A binder for this site on a cytosolic protein from Virgibacillus faces a problem of mixed chemistry. Glutamates lie beside leucines and aromatic rings, so the same small surface presents charges that favor polar partners and hydrophobic groups that favor burial. The candidate is a helical minibinder of 86 residues. All structures and binding effects described here, however plausible, are computed predictions and have not been measured.

Target: MKTMYDIQQFLRKYGTFIYTGNRLGDLQMMELEINELYELGFIENKTYMEAKMILKKEITSTLKQKKGSH

Starting design: MIFEIFLIFFYSGGLTDSKLRFFIRELRPQLDDDDKVLLYRLYRAAKRFLRAGDDPRRRAIYERLVIRLARRISRIIERRRRRRRQ

The predicted pose of the binder on its target:
Amino acid sequence: MKTMYDIQQFLRKYGTFIYTGNRLGDLQMMELEINELYELGFIENKTYMEAKMILKKEITSTLKQKKGSH
Amino acid sequence: MIFEIFLIFFYSGGLTDSKLRFFIRELRPQLDDDDKVLLYRLYRAAKRFLRAGDDPRRRAIYERLVIRLARRISRIIERRRRRRRQ
């Protein structure tokens, strides 16, 4: 699991469709779903940690874009 | 059997988040990777039913989905048991 696309395809496989029109909200919901899948044993620890790092990076990037250039 | 135990809790109003998660964890190893997808969909449907509270429209939608998915999963597990005996 290396990209946001990989995470989205994985979540789609499990019937999760997160399209609220708010990117930050979508990313946070994706993180919650990844946590749930891991806690129930559907994701191995290595894959989970990789997904969490990617999602954290995207959330941070999205927050920086919201602040904008001043 | 696990299907019937789940339904007893589901219909009696005795299903809790912790019981639901326990049920899912017990069933997950009994399924192939492709069929595990259906089990997670059951989890989500049941969780949404629990969160629907007193909203009869949402409760009815998720109730029907839970029953449909639980029946599919029960049949998959039963068929796998029969194949293993051959």

The target's helices supply the acidic E33, E36 and E39 along with K13, Y14, L37 and L40, while a loop supplies G41 and F42. The binder meets them with its second and third helices. Each step mutates the working design, the best so far, and is judged against it.

The first mutation is R to E at position 21, in the second helix, where arginine forms salt bridges with target E36 and E39 and rests on L40. Predicted affinity is far lower, and no reliable binding pose emerges. An acid facing two acids probably turns attraction into repulsion.

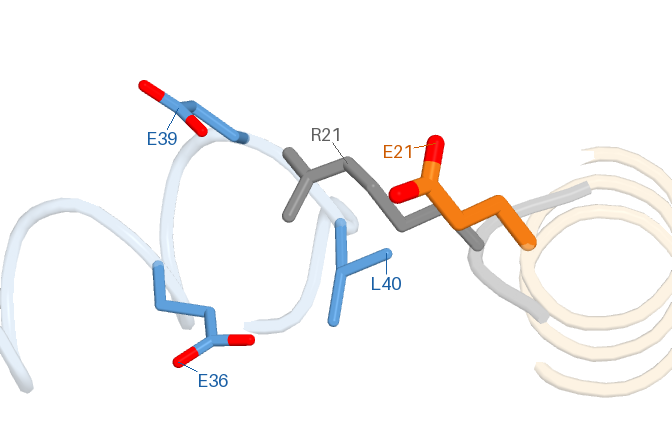
R to E at binder position 21 near target E36, E39 and L40, with the old side chain gray, the new one orange and target residues blue. These views use one predicted model apiece and draw its polar contacts as dashes; the description keeps to bonds found in a majority of the models.

The next step combines I to L at position 24, R to H at 25, Y to H at 40 and R to H at 41. On the target, the isoleucine covers L40 and F42, the first arginine holds L40 and the E39 backbone, and the second grazes Y14 and G15. The tyrosine packs against Y14, L37, L40 and F42 and hydrogen-bonds to E33. Together these mutations give much lower predicted affinity and an uncertain pose, with no way to assign individual blame.

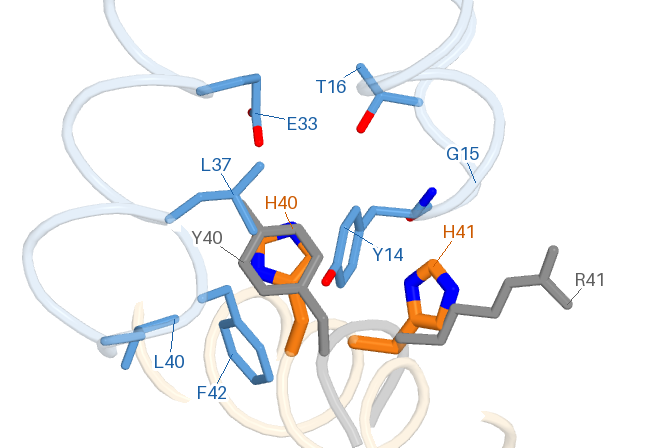
Y to H at position 40 and R to H at 41, with target Y14, G15, T16, E33, L37, L40 and F42.

V to P at position 37 replaces a valine lying against target K13 and Y14. Predicted affinity is higher, and proline enters the working design. It keeps the same partners, while binder R44 loses a hydrogen bond to target T16. The contacts do not explain the gain, though proline may steady this early part of the third helix.

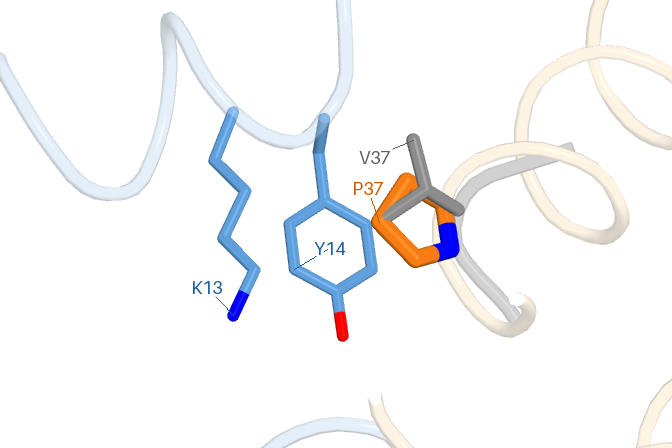
V to P at position 37, beside target K13 and Y14.

Y to H at position 40 now comes alone, altering the ring that spans the target's hydrophobic patch and reaches E33. The predicted affinity is much lower, with no dependable pose. Histidine is probably too small and polar to cover that patch.

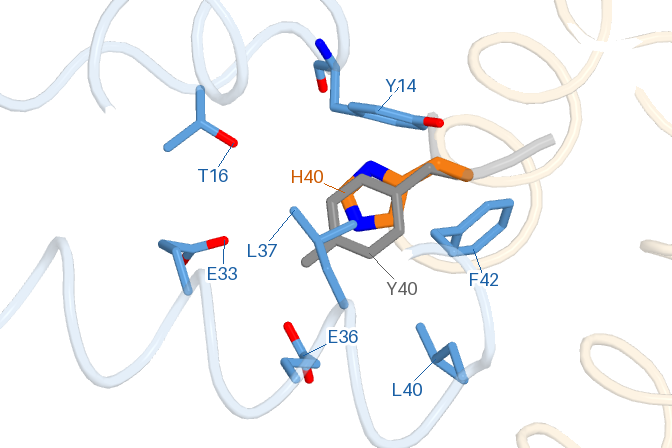
Y to H at position 40, among target Y14, E33, L37, L40 and F42.

With R to V at position 25, the binder exchanges an arginine that touches target L40 and hydrogen-bonds to the E39 backbone. Predicted affinity is essentially unchanged, and arginine stays. Valine keeps only the L40 contact, while binder R44 gains hydrogen bonds to target G15 and T16. The bond to E39 appears dispensable, or else is compensated.

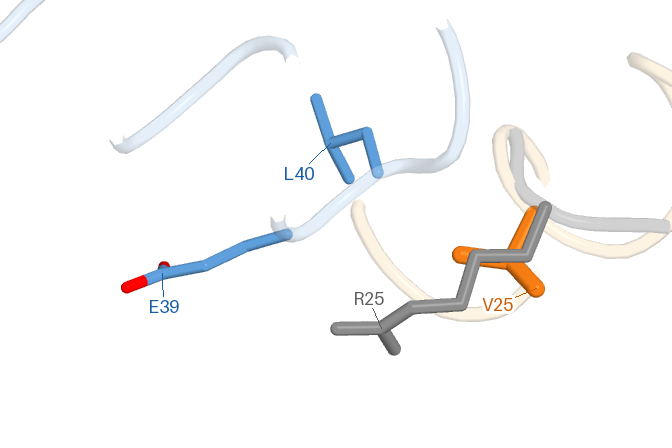
R to V at position 25, near target E39 and L40.

Another step joins R to E at position 21, K to L at 36, Y to L at 40 and Y to F at 43. Besides the arginine and tyrosine already described, it alters a lysine lying on target F42 and a tyrosine that packs on target E36 and L40 and hydrogen-bonds to E36. The result is far lower predicted affinity and no credible pose. The charge reversal, damaging by itself, could suffice to explain this.

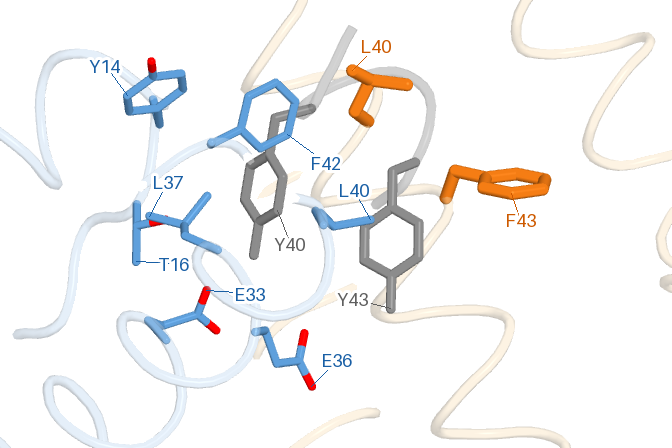
Y to L at position 40 and Y to F at 43, facing target Y14, E33, E36, L37, L40 and F42.

At position 28, R to V replaces an arginine that rests on the target's G41 and F42 and hydrogen-bonds to the G41 backbone. Predicted affinity comes out higher, and valine is carried forward. It touches only F42, and binder R44 loses a salt bridge with target E33. A compact hydrophobe may suit the ring better than a long, flexible charge that is costly to immobilize.

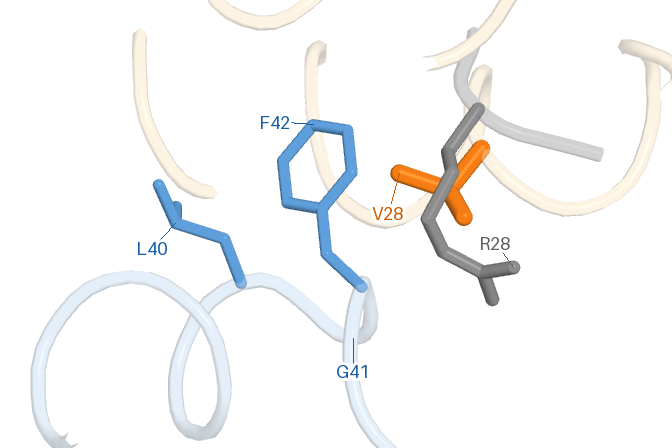
R to V at position 28, by target L40, G41 and F42.

Y to I at position 40 puts a branched aliphatic group in place of the ring wedged among target Y14, E33, L37, L40 and F42. Predicted affinity is far lower, and the pose becomes unreliable. Hydrophobicity alone seems insufficient without an aromatic ring's breadth and reach.

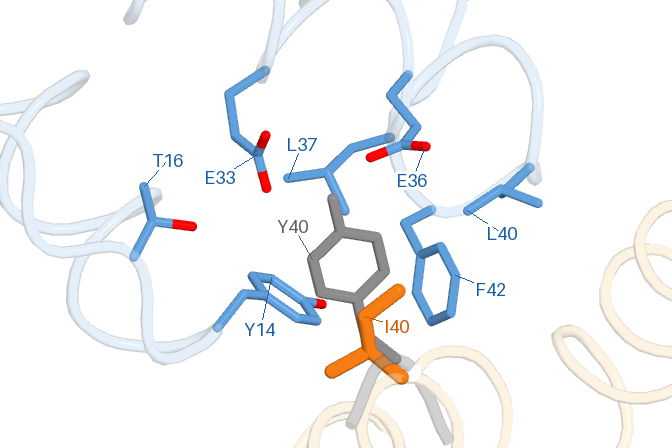
Y to I at position 40, among target Y14, E33, L37, L40 and F42.

L to E at position 39 changes a third-helix leucine that packs against target F42. Here predicted affinity is much lower. Glutamate still touches the ring, but probably pays a penalty for bringing charge into a nonpolar contact.

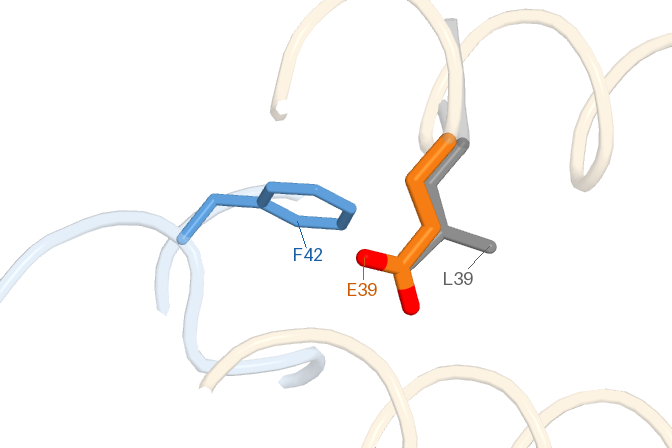
L to E at position 39, next to target F42.

Y to N at position 43 concerns the tyrosine that hydrogen-bonds to target E36 and covers both it and L40. The design has lower predicted affinity. Asparagine hardly reaches either, and binder R21 loses its salt bridge to target E36. New contacts, from binder K36 to target Y14 and binder R44 to target T16 and E33, apparently cannot make up for the shorter side chain.

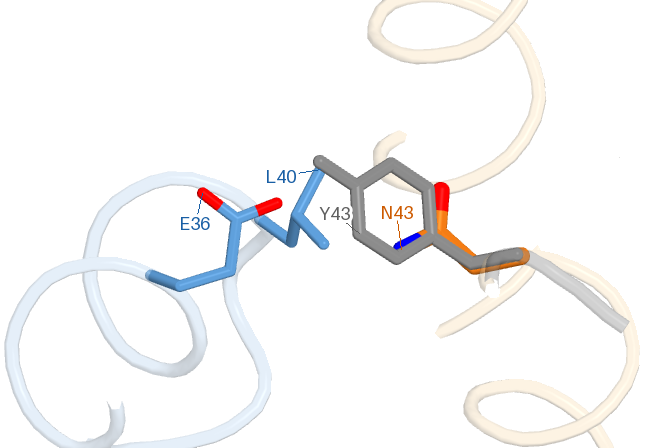
Y to N at position 43, opposite target E36 and L40.

L to F at position 39 offers target F42 an aromatic neighbor in place of leucine. Predicted affinity is lower by a wide margin. The new ring only brushes F42, although binder K36 gains contact with target Y14. Phenylalanine may fit poorly in this particular background.

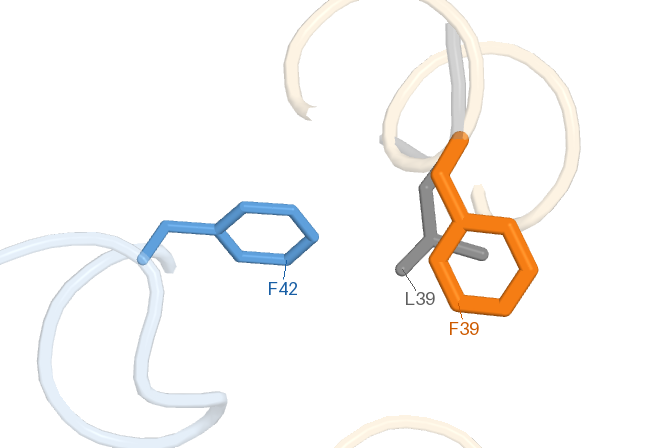
L to F at position 39, beside target F42.

The following step brings F to M at position 6, R to K at 44, S to P at 74 and R to G at 80. The arginine at 44 skims target Y14, G15, T16 and E33; the others, in the first and fourth helices, make no steady target contact. Predicted affinity is higher, and all four join the working design. The new lysine forms a salt bridge with target E33, and binder K36 now packs on target Y14. The bridge is a plausible cause, but no mutation is tested separately.

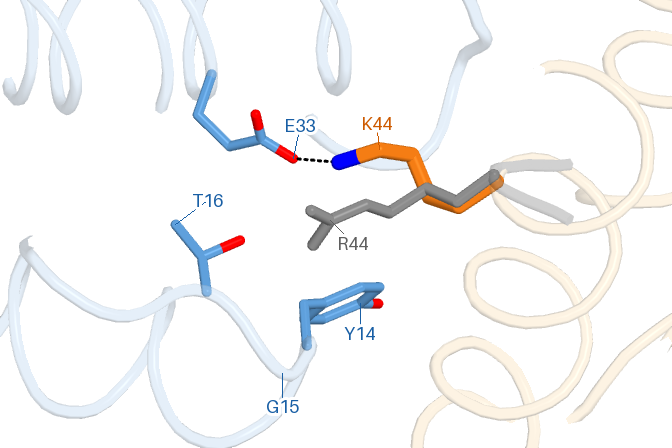
R to K at position 44, near target Y14, G15, T16 and E33.

Next come I to L at position 2, Q to E at 30, L to F at 39 and A to R at 60. Only the leucine, on target F42, has a steady role at the interface. Predicted affinity stays about level, and none is kept. This time phenylalanine does pack on F42, suggesting that its fit depends on the surrounding sequence.

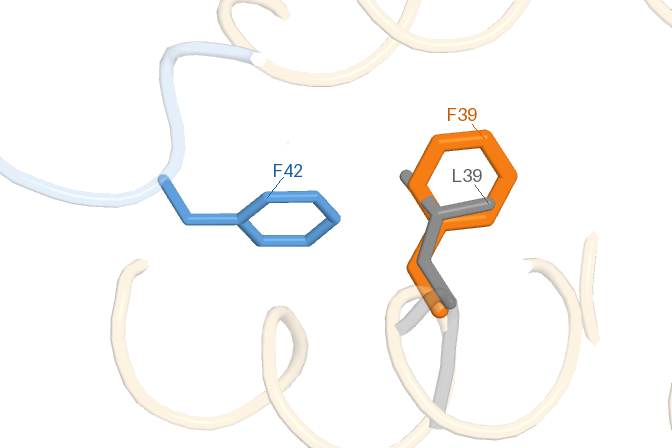
L to F at position 39, with target F42.

D to T at position 33 is combined with P to L at 37, L to V at 39 and Y to F at 40. The aspartate has no lasting partner, whereas the others contact the target's K13, E33 and hydrophobic patch. Much lower predicted affinity follows, without a trustworthy pose. Several neighboring contacts change at once, so the missing tyrosine hydroxyl cannot be singled out.

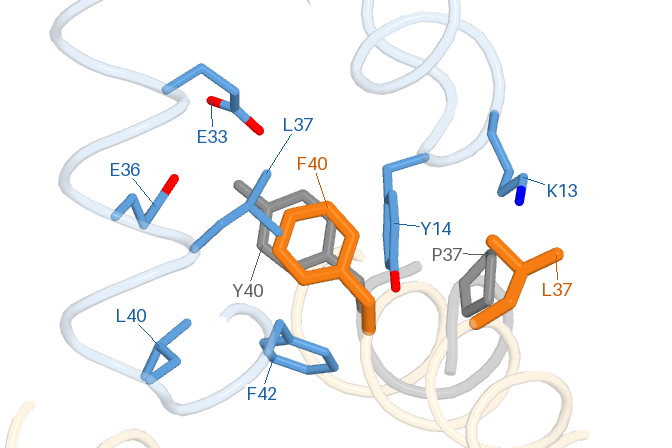
Y to F at position 40 and P to L at 37, with target K13, Y14, E33, L37 and F42.

Y to W at position 40 enlarges a ring that now packs on target Y14, E33, L37 and F42 and hydrogen-bonds to E33. Predicted affinity is little changed, so tyrosine remains. Tryptophan keeps the packing and adds target E36, but lacks the hydrogen bond. Broad aromatic coverage can evidently stand in for that bond.

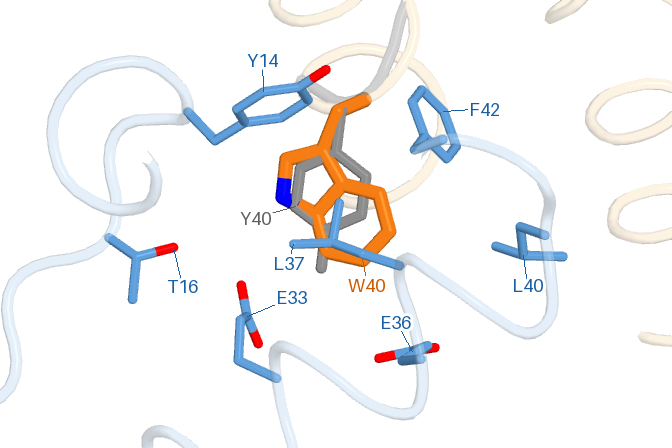
Y to W at position 40, among target Y14, E33, E36, L37 and F42.

A further step makes R to K at position 21, R to Y at 25, V to I at 28 and P to F at 37. The arginines engage target E36, E39 and L40, the valine F42, and the proline K13 and Y14. Predicted affinity is far lower, and no pose is convincing. Added bulk may crowd the interface, though the cause is unresolved.

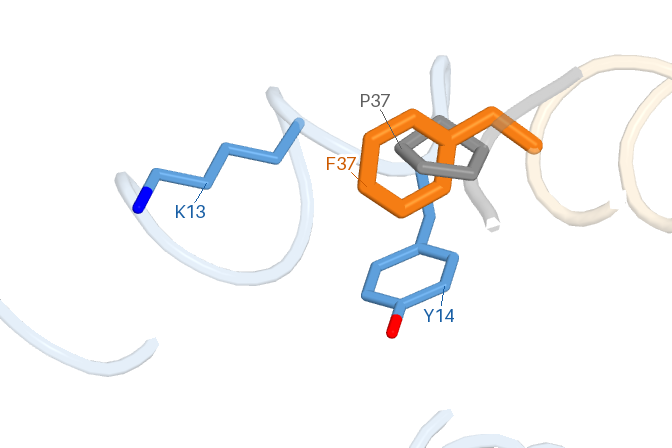
P to F at position 37, against target K13 and Y14.

L to S at position 39, Y to F at 40, K to L at 44 and K to L at 47 alter the residues covering target F42 and those pairing with target E33 and E36. This variant has much lower predicted affinity and no settled pose. Losing the lysines' charge along with hydrophobic cover probably undermines both kinds of recognition.

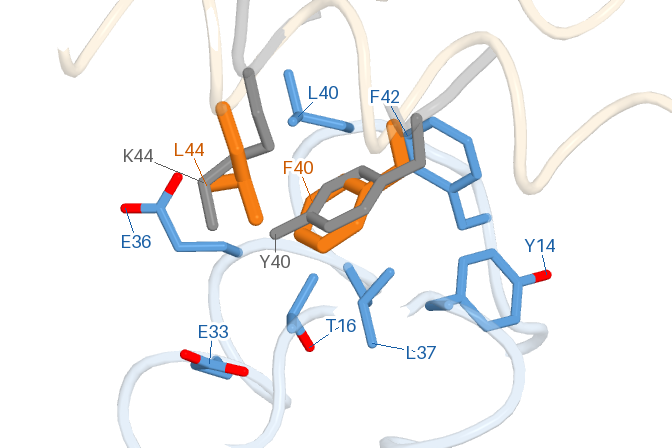
Y to F at position 40 and K to L at 44, facing target Y14, T16, E33, L37 and F42.

R to K at position 21 accompanies D to S at 34, Y to L at 40 and K to R at 47. The arginine bridges target E36 and E39, the lysine pairs with E36, the tyrosine spans the hydrophobic patch and E33, and the aspartate has no steady partner. Predicted affinity is far lower. Arginine at 47 preserves its bridge, but lysine at 21 loses target E36, and leucine keeps Y14, L37 and F42 while losing E33. Either loss may contribute.

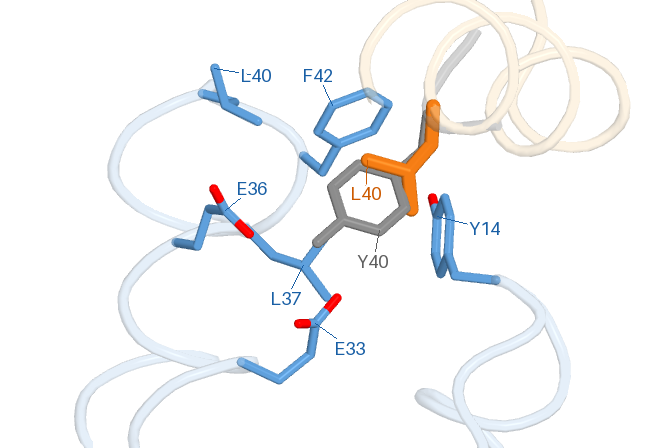
Y to L at position 40, among target Y14, E33, L37 and F42.

The best design carries proline at 37, valine at 28, and the jointly introduced methionine at 6, lysine at 44, proline at 74 and glycine at 80. Its interface is modelled with confidence, and its predicted affinity is far higher than at the start.

Final design: MIFEIMLIFFYSGGLTDSKLRFFIRELVPQLDDDDKPLLYRLYKAAKRFLRAGDDPRRRAIYERLVIRLARRIPRIIERGRRRRRQ

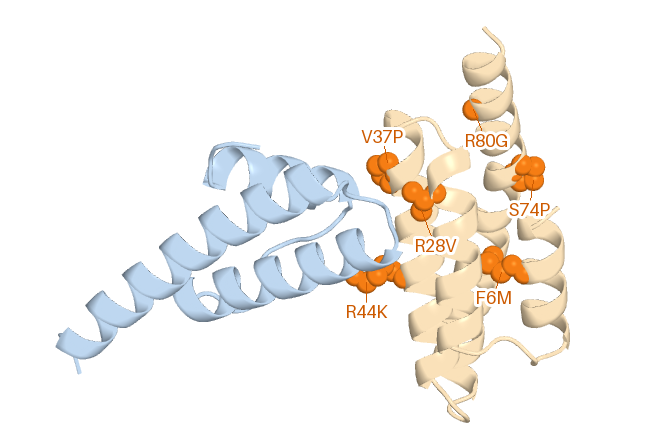
The final complex, with the target pale blue, the binder pale orange and side chains that differ from the start as orange spheres.

For this target, the predictions favor a hydrophobic center bordered by positive charge. Binder position 40 needs a large aromatic, tyrosine or tryptophan, over target Y14, L37 and F42. Leucine at 39 and valine at 28 suit target F42, supported by isoleucine at 24, while proline at 37 suits K13 and Y14. Arginine at 21 and tyrosine at 43 serve the target's acidic edge, as do the lysines at 44 and 47, whose separate contributions are untested. Position 25 tolerates valine. The predictions disfavor acids at 21 or 39, histidine or aliphatic residues at 40, and a short polar residue at 43, and they make phenylalanine at 39 a risk.